# Refining a minibinder for an IS200-like transposase domain

The target was a transposase IS200-like domain-containing protein from Bacteroidota: MTIRRELETTAGIFFITFTCYSWLPLFTITDGYGLVYKQFDVLRSEQHAIVGYVTMPNHVHVLVSFTGQVNSINSRIGTLKRFLAYDLVKLLKLRKEIVVLQYLADGVNTYDRKKGKLHEVFEPSFDIKQCYTTRFLKQKLEYIHANPCRGKWRLCVSPEEYVHSSANYYLTGQPGIYRVRHYLDL

The starting design was a 65-residue minibinder: MSEEEEEIARQAVALLIALEYGLFKVDDDGHYYNIYTGETYTSEEVEDIKKKAEPFIKKLLEKLK

Structure prediction before any mutation:
């Protein structure tokens, strides 16, 4: 039963999106794409799998297969964002991005400032959607892989040419800059 | 500045940061193209954004003194 098997295959896969504060292109400003891969490696060390991704100048889409016990996926992604934010601030300081750093500092609300937060690096909300079917998963993979080439972006001519995505792997079989786990190999 | 005016100025600074870091392309009509919003801007609109951003930039730079 193809539909039943597809649901069982993707049951632990989540489509996650998080965005830099004020949609600032912090990954481009810092050339900090490797920091995202560092956090993906932390998830993998916890036995989770990265199924697909794209890192845009100002946001991340990632498909994660969560295996084992995770008390709250929302909490786990919150932790990922927090550590990623610390590293992005370090790169901003190293690059002497003073106006950007002051902008992020000015974005911290009163409550968080009293608790010692110095910079607002990501929008506080993020989107999580469970991939209940292989069709939905494939639709999201196609969506995120096309994102750098769609409309007015013009970051690349074709999806497999964008370095910071899983498109090359899924379209050509060649590993890209960061190795993902094909959803059929989970 | 009112809270509304400050928010407009903050948004203008975010747009200038994106423009400044070369994350835009000039489209076939010679307009500025903001890659993170997908919006296009004329040269006149970019100058207007600079004017709206100026009070917030001055505020940020004053914090460095």
């Amino acid at each position: 039963m193809t539909i039943r098997r597809e649901l069982e295959t993707t049951a632990g896969i989540f489509f996650i999106t998080f965005t830099c504060y004020s949609w600032l292109p912090l990954f481009t400003i810092t050339d900090g794409y490797g920091l995202v891969y560092k956090q993906f490696d932390v998830l993998r060390s916890e036995q989770h799998a990265i199924v697909g991704y794209v890192t845009m100048p100002n946001h991340v889409h990632v498909l994660v297969s969560f295996t084992g016990q995770v008390n709250s996926i929302n909490s786990r992604i919150g932790t990922l964002k927090r550590f990623l934010a610390y590293d992005l601030v370090k790169l901003l300081k190293l690059r002497k991005e003073i106006v950007v750093l002051q902008y992020l500092a000015d974005g911290v609300n009163t409550y968080d400032r009293k608790k010692g937060k110095l910079h607002e690096v990501f929008e506080p909300s993020f989107d999580i959607k469970q991939c209940y079917t292989t069709r939905f998963l494939k639709q999201k993979l196609e969506y995120i892989h096309a994102n750098p080439c769609r409309g007015k972006w013009r970051l690349c001519v074709s999806p497999e040419e964008y370095v910071h995505s899983s498109a090359n792997y899924y379209l050509t079989g060649q590993p890209g800059i960061y190795r993902v786990r094909h959803y059929l190999d989970l | 500045m009112s809270e509304e005016e400050e928010e407009i100025a903050r948004q203008a600074v975010a747009l200038l940061i994106a423009l400044e870091y070369g994350l835009f392309k000039v489209d076939d009509d010679g307009h500025y193209y903001n890659i993170y919003t997908g919006e296009t801007y004329t040269s006149e609109e970019v100058e207007d954004i600079k004017k709206k951003a100026e009070p917030f930039i001055k505020k940020l730079l004053e914090k460095l003194k």

The site combined helices and loops. A target helix presented Val100, Gln102, Tyr103 and Asp106, with Glu97 and Ile29 nearby, while loops supplied Tyr21 to Pro25, Pro57, Asn58 and Lys152 to Leu155. The binder met this surface with two helices and the strands and loops between them.

All structures and binding outcomes here were predicted by a model rather than measured. Each candidate carried one or more binder swaps made on the template, meaning the best design so far.

## 1. p.Tyr21Met/p.Lys59Leu

Binder Tyr21, in the first helix, lay against target Ile29 and hydrogen-bonded to Glu97. Binder Lys59, in the second helix, formed a salt bridge with target Asp106. The candidate underperformed the template badly in silico. It could not be placed reliably on the target. Losing polar partners for the acidic residues may have hurt, but neither swap can be blamed alone.

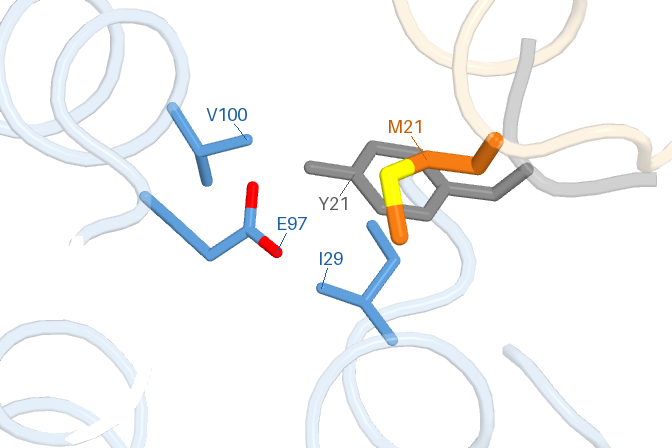
The p.Tyr21Met swap, with the old side chain in gray, the new one in orange, and target Ile29, Glu97 and Val100 in blue. The close-ups each come from a single predicted structure, whose polar contacts are dashed; the description keeps to bonds found in a majority of the models.

## 2. p.Val13Leu

Val13, in the binder's first helix, rested against target Tyr103. With leucine there, the design underperformed by a wide margin in silico. No dependable binding arrangement emerged, suggesting that the space beside the ring was too tight for an extra carbon.

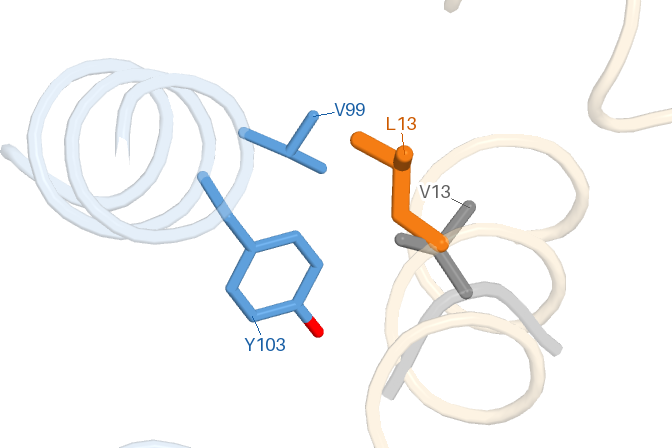
The p.Val13Leu swap beside target Val99 and Tyr103.

## 3. p.Tyr36Phe/p.Thr40Glu

Binder loop residue Tyr36 touched target Trp23, Pro25, Asn58 and Trp153, while Thr40, in the binder's third strand, had no regular partner. In silico, the candidate roughly matched the template. Phe36 lay against target Met56, Pro57 and Leu155, and Glu40 formed a salt bridge with target Lys152. Gains may have offset losses, and neither swap was kept.

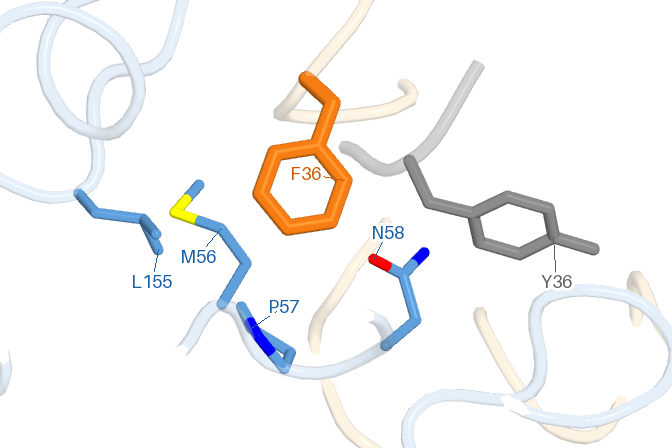
The p.Tyr36Phe swap near target Met56, Pro57, Asn58 and Leu155, with the old binder overlaid on the new pose.

## 4. p.Asp27Asn

Asp27, in the binder's first strand, made no lasting contact with the target. Removing its charge made little difference in silico. Asn27 was equally unengaged, and although binder Ile35 now leaned on target Leu155, the template stayed.

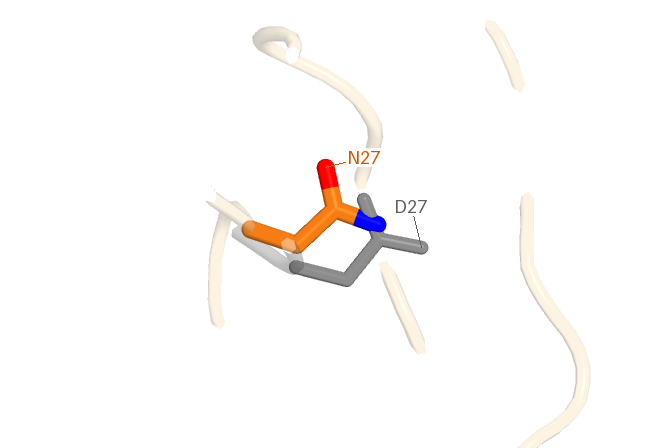
The p.Asp27Asn swap, with the old binder overlaid on the new pose and no target residue close enough to show.

## 5. p.Tyr21Trp

A larger ring replaced binder Tyr21, the partner of target Ile29 and Glu97. This candidate ran about level in silico and was not adopted. Trp21 kept the Ile29 contact without the hydrogen bond to Glu97, so that bond appeared dispensable, at least with a large ring present.

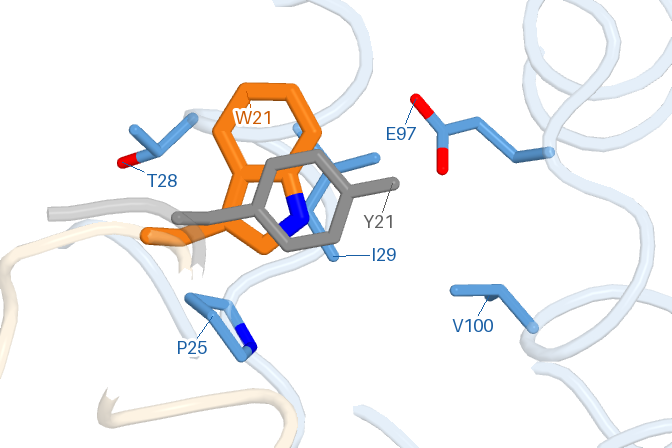
The p.Tyr21Trp swap among target Pro25, Thr28, Ile29, Glu97 and Val100.

## 6. p.Lys25Gly

Binder Lys25, in the first strand, had no consistent target partner. Performance in silico hardly moved without its side chain. Glycine made no stable contact either, so the position probably contributed little in this template. Lysine stayed.

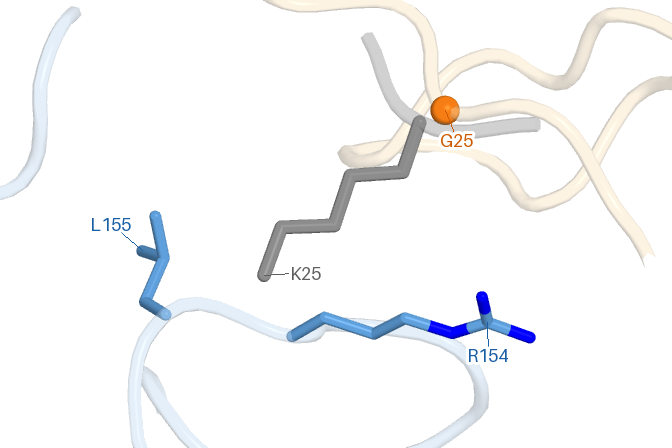
The p.Lys25Gly swap near target Arg154 and Leu155.

## 7. p.Ala14Arg/p.Ile35Leu

Ala14, in the binder's first helix, sat against target Tyr103, and binder loop residue Ile35 only grazed target Trp153 and Leu155. Together, the swaps underperformed in silico. The binder's placement became uncertain. A long, charged arginine may have crowded Tyr103, although its effect was not separated from the leucine's.

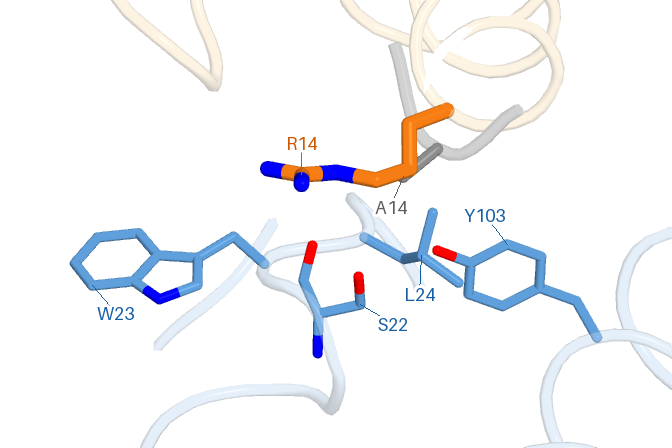
The p.Ala14Arg swap beside target Ser22, Trp23, Leu24 and Tyr103.

## 8. p.Tyr21His

A smaller ring replaced binder Tyr21, which touched target Ile29 and hydrogen-bonded to Glu97. The candidate outperformed the starting design in silico and became the template. His21 preserved those interactions, and binder Ile17 now also reached target Tyr103. The compact, polar ring may have let the helix settle more snugly.

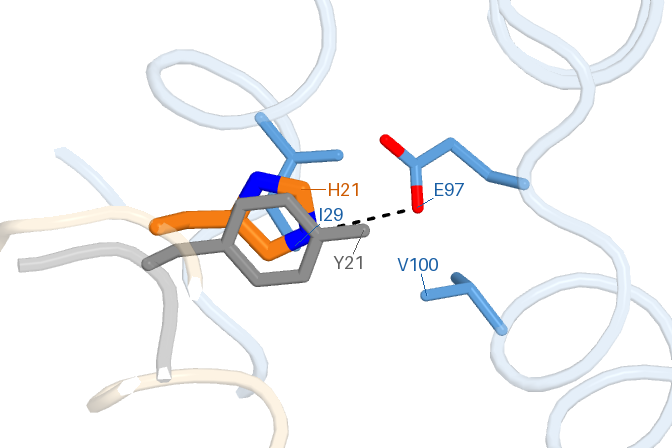
The p.Tyr21His swap with target Ile29, Glu97 and Val100.

## 9. p.Ala18Asn

Ala18, in the binder's first helix, touched target Pro25. Asparagine outperformed alanine in silico and was carried forward with His21. Asn18 touched the same proline, so the contacts did not explain the gain.

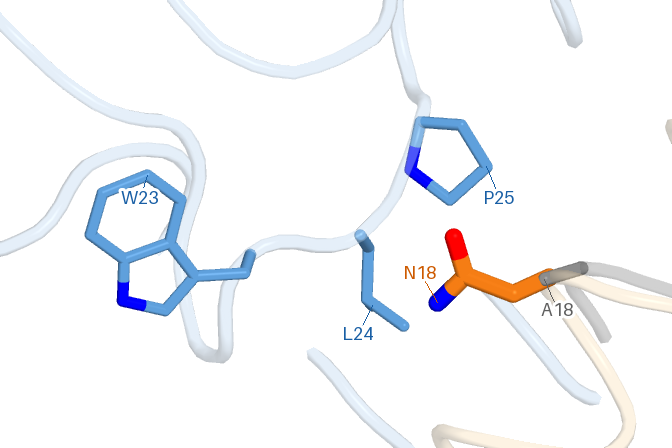
The p.Ala18Asn swap beside target Trp23, Leu24 and Pro25.

## 10. p.Gln11Lys

Binder Gln11 lay in the first helix without engaging the target. The lysine version was on a par with the template in silico and was set aside. Its added charge found no lasting partner, which probably explained the small effect.

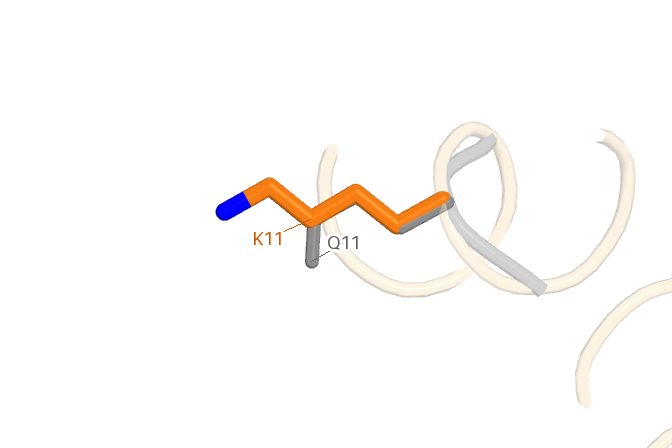
The p.Gln11Lys swap, with no target residue near enough to draw.

## 11. p.Tyr36Ile

In the current template, binder Tyr36 touched target Thr28, Pro57, Trp153 and Leu155, and its backbone hydrogen-bonded to that of target Arg154. The two designs fared about equally in silico, so tyrosine remained. Ile36 gave up Thr28 and Pro57 but kept the rest, suggesting that a smaller hydrophobic side chain was enough.

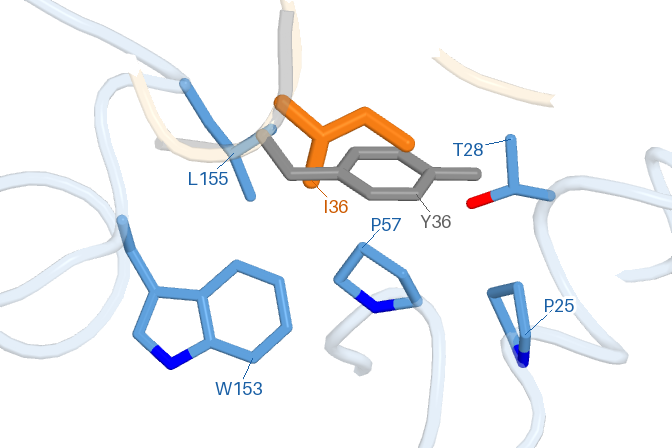
The p.Tyr36Ile swap among target Pro25, Thr28, Pro57, Trp153 and Leu155.

## 12. p.His21Tyr

This swap restored tyrosine in place of binder His21, which in this template touched target Ile29 without a steady bond to Glu97. The reversal underperformed in silico. Tyr21 touched Ile29 and bonded to Glu97, and binder Phe56 gained contact with target Asp106, but binder Arg10 lost its hydrogen bond to target Tyr103. Histidine's advantage therefore seemed to lie in how the helix sat, more than in bonding to Glu97.

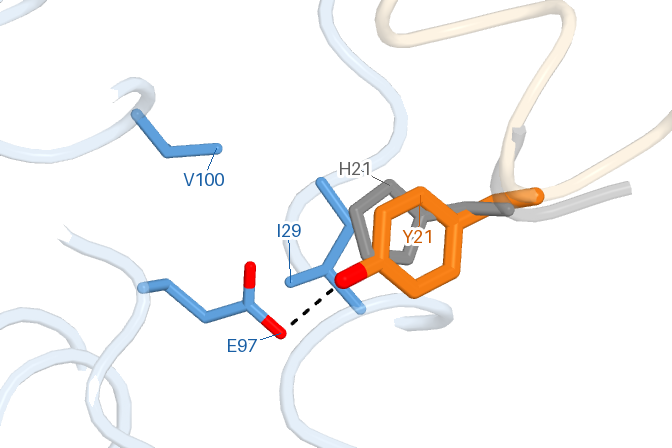
The p.His21Tyr swap beside target Ile29, Glu97 and Val100.

## 13. p.Tyr36Asp

Aspartate replaced binder Tyr36, which lay among target Thr28, Pro57, Trp153 and Leu155 and shared a backbone hydrogen bond with Arg154. In silico, this candidate underperformed the template. Asp36 merely brushed target Asn58. Unlike phenylalanine or isoleucine, a short, charged side chain was probably ill suited to this largely nonpolar patch.

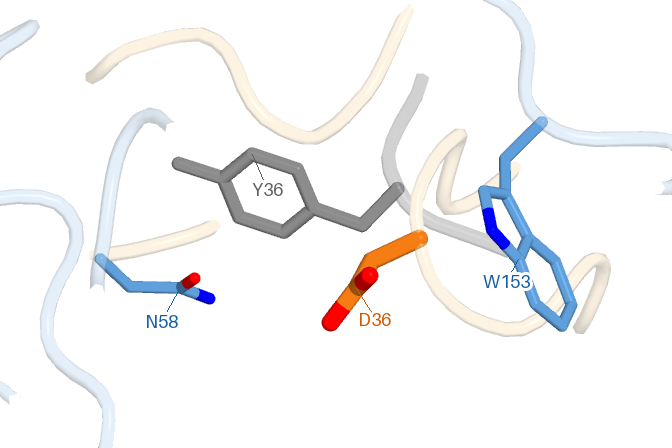
The p.Tyr36Asp swap near target Asn58 and Trp153, with the old binder overlaid on the new pose.

## 14. p.Ile17Lys

Ile17, in the binder's first helix, nestled against target Leu24 and Val100. Lysine underperformed it severely in silico. The binder adopted a different pose, with Lys17 against target Ser22 and Trp23. Burying a charge between hydrophobic residues is costly, which likely disfavored the original arrangement.

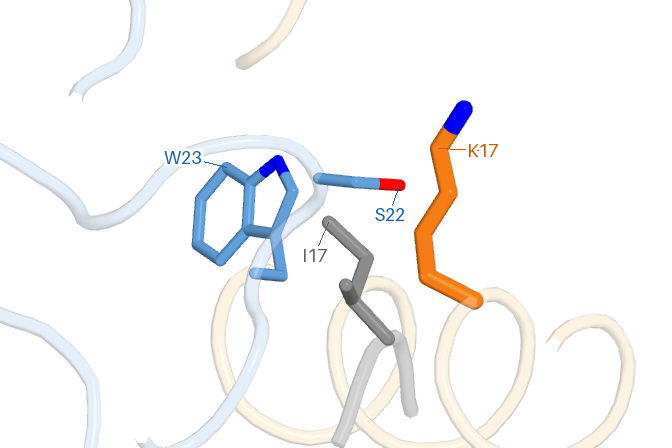
The p.Ile17Lys swap near target Ser22 and Trp23, with the old binder overlaid on the new pose.

## 15. p.Leu23Met/p.Tyr36Ile

Binder loop residue Leu23 had touched target Pro25 at the start but had no steady partner in this template. Binder Tyr36 still met target Thr28, Pro57, Trp153, Leu155 and the Arg154 backbone. The pair outperformed the template in silico, and both swaps were kept.

Met23 reached target Pro25, Thr28 and Pro57, while Ile36 retained only target Trp153. Binder Lys25 hydrogen-bonded to the backbone of target Arg154, and binder Tyr33 lay against target Lys152 and bonded to its backbone. Binder Arg10 lost a hydrogen bond to target Tyr103, though a backbone-mediated one was present in the resulting complex.

Because p.Tyr36Ile alone had changed little, the gain pointed to methionine, by itself or in partnership. Its flexible side chain may have filled space vacated by the tyrosine ring.

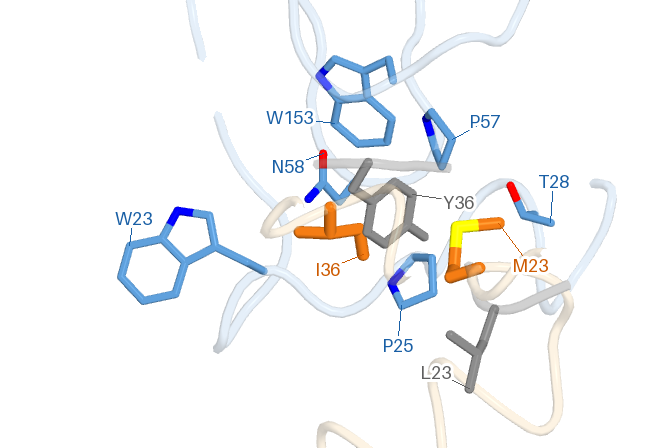
The p.Leu23Met/p.Tyr36Ile swaps among target Trp23, Pro25, Thr28, Pro57, Asn58 and Trp153, with the old binder overlaid on the new pose.

## The final design

Candidate 15 was the best overall, carrying p.Ala18Asn/p.Tyr21His/p.Leu23Met/p.Tyr36Ile. It far outperformed the starting design in silico, and its interface was predicted with confidence.

Its sequence was: MSEEEEEIARQAVALLINLEHGMFKVDDDGHYYNIITGETYTSEEVEDIKKKAEPFIKKLLEKLK

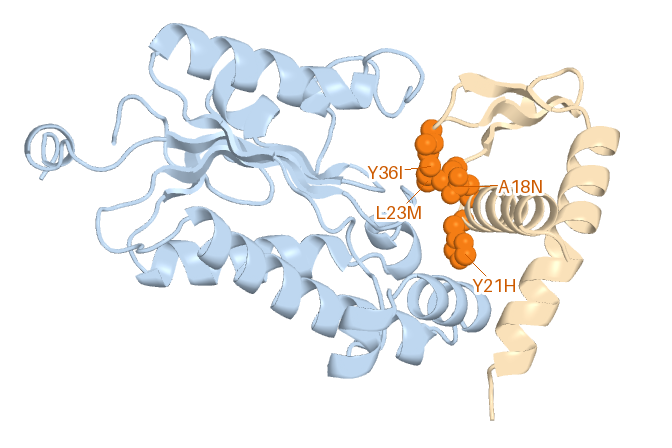
The final complex, with the target in pale blue, the binder in pale orange, and side chains changed from the start as orange spheres.

## What this target wants from a binder

The predictions favored close, nonpolar packing around target Tyr103, with compact binder residues at 13 and 14 and a hydrophobic Ile17 that also reached target Leu24 and Val100. Binder Arg10, Phe56 and Leu60 also touched Tyr103, and binder Lys59 and Lys63 paired with target Asp106, although none of these was tested alone.

At binder position 21, the predictions preferred histidine beside target Ile29 and Glu97. At 18 they preferred asparagine to alanine, for reasons that remained unclear. Against the target's loops, they favored a flexible, hydrophobic Met23 paired with Ile36, while binder Lys25 and Tyr33 bonded to the target backbone.

The predictions argued against extra bulk at binder position 13, lysine at 17 and aspartate at 36. They also disfavored p.Ala14Arg/p.Ile35Leu and p.Tyr21Met/p.Lys59Leu as pairs. Changing charge at the unengaged binder positions 11 and 27 brought no predicted benefit.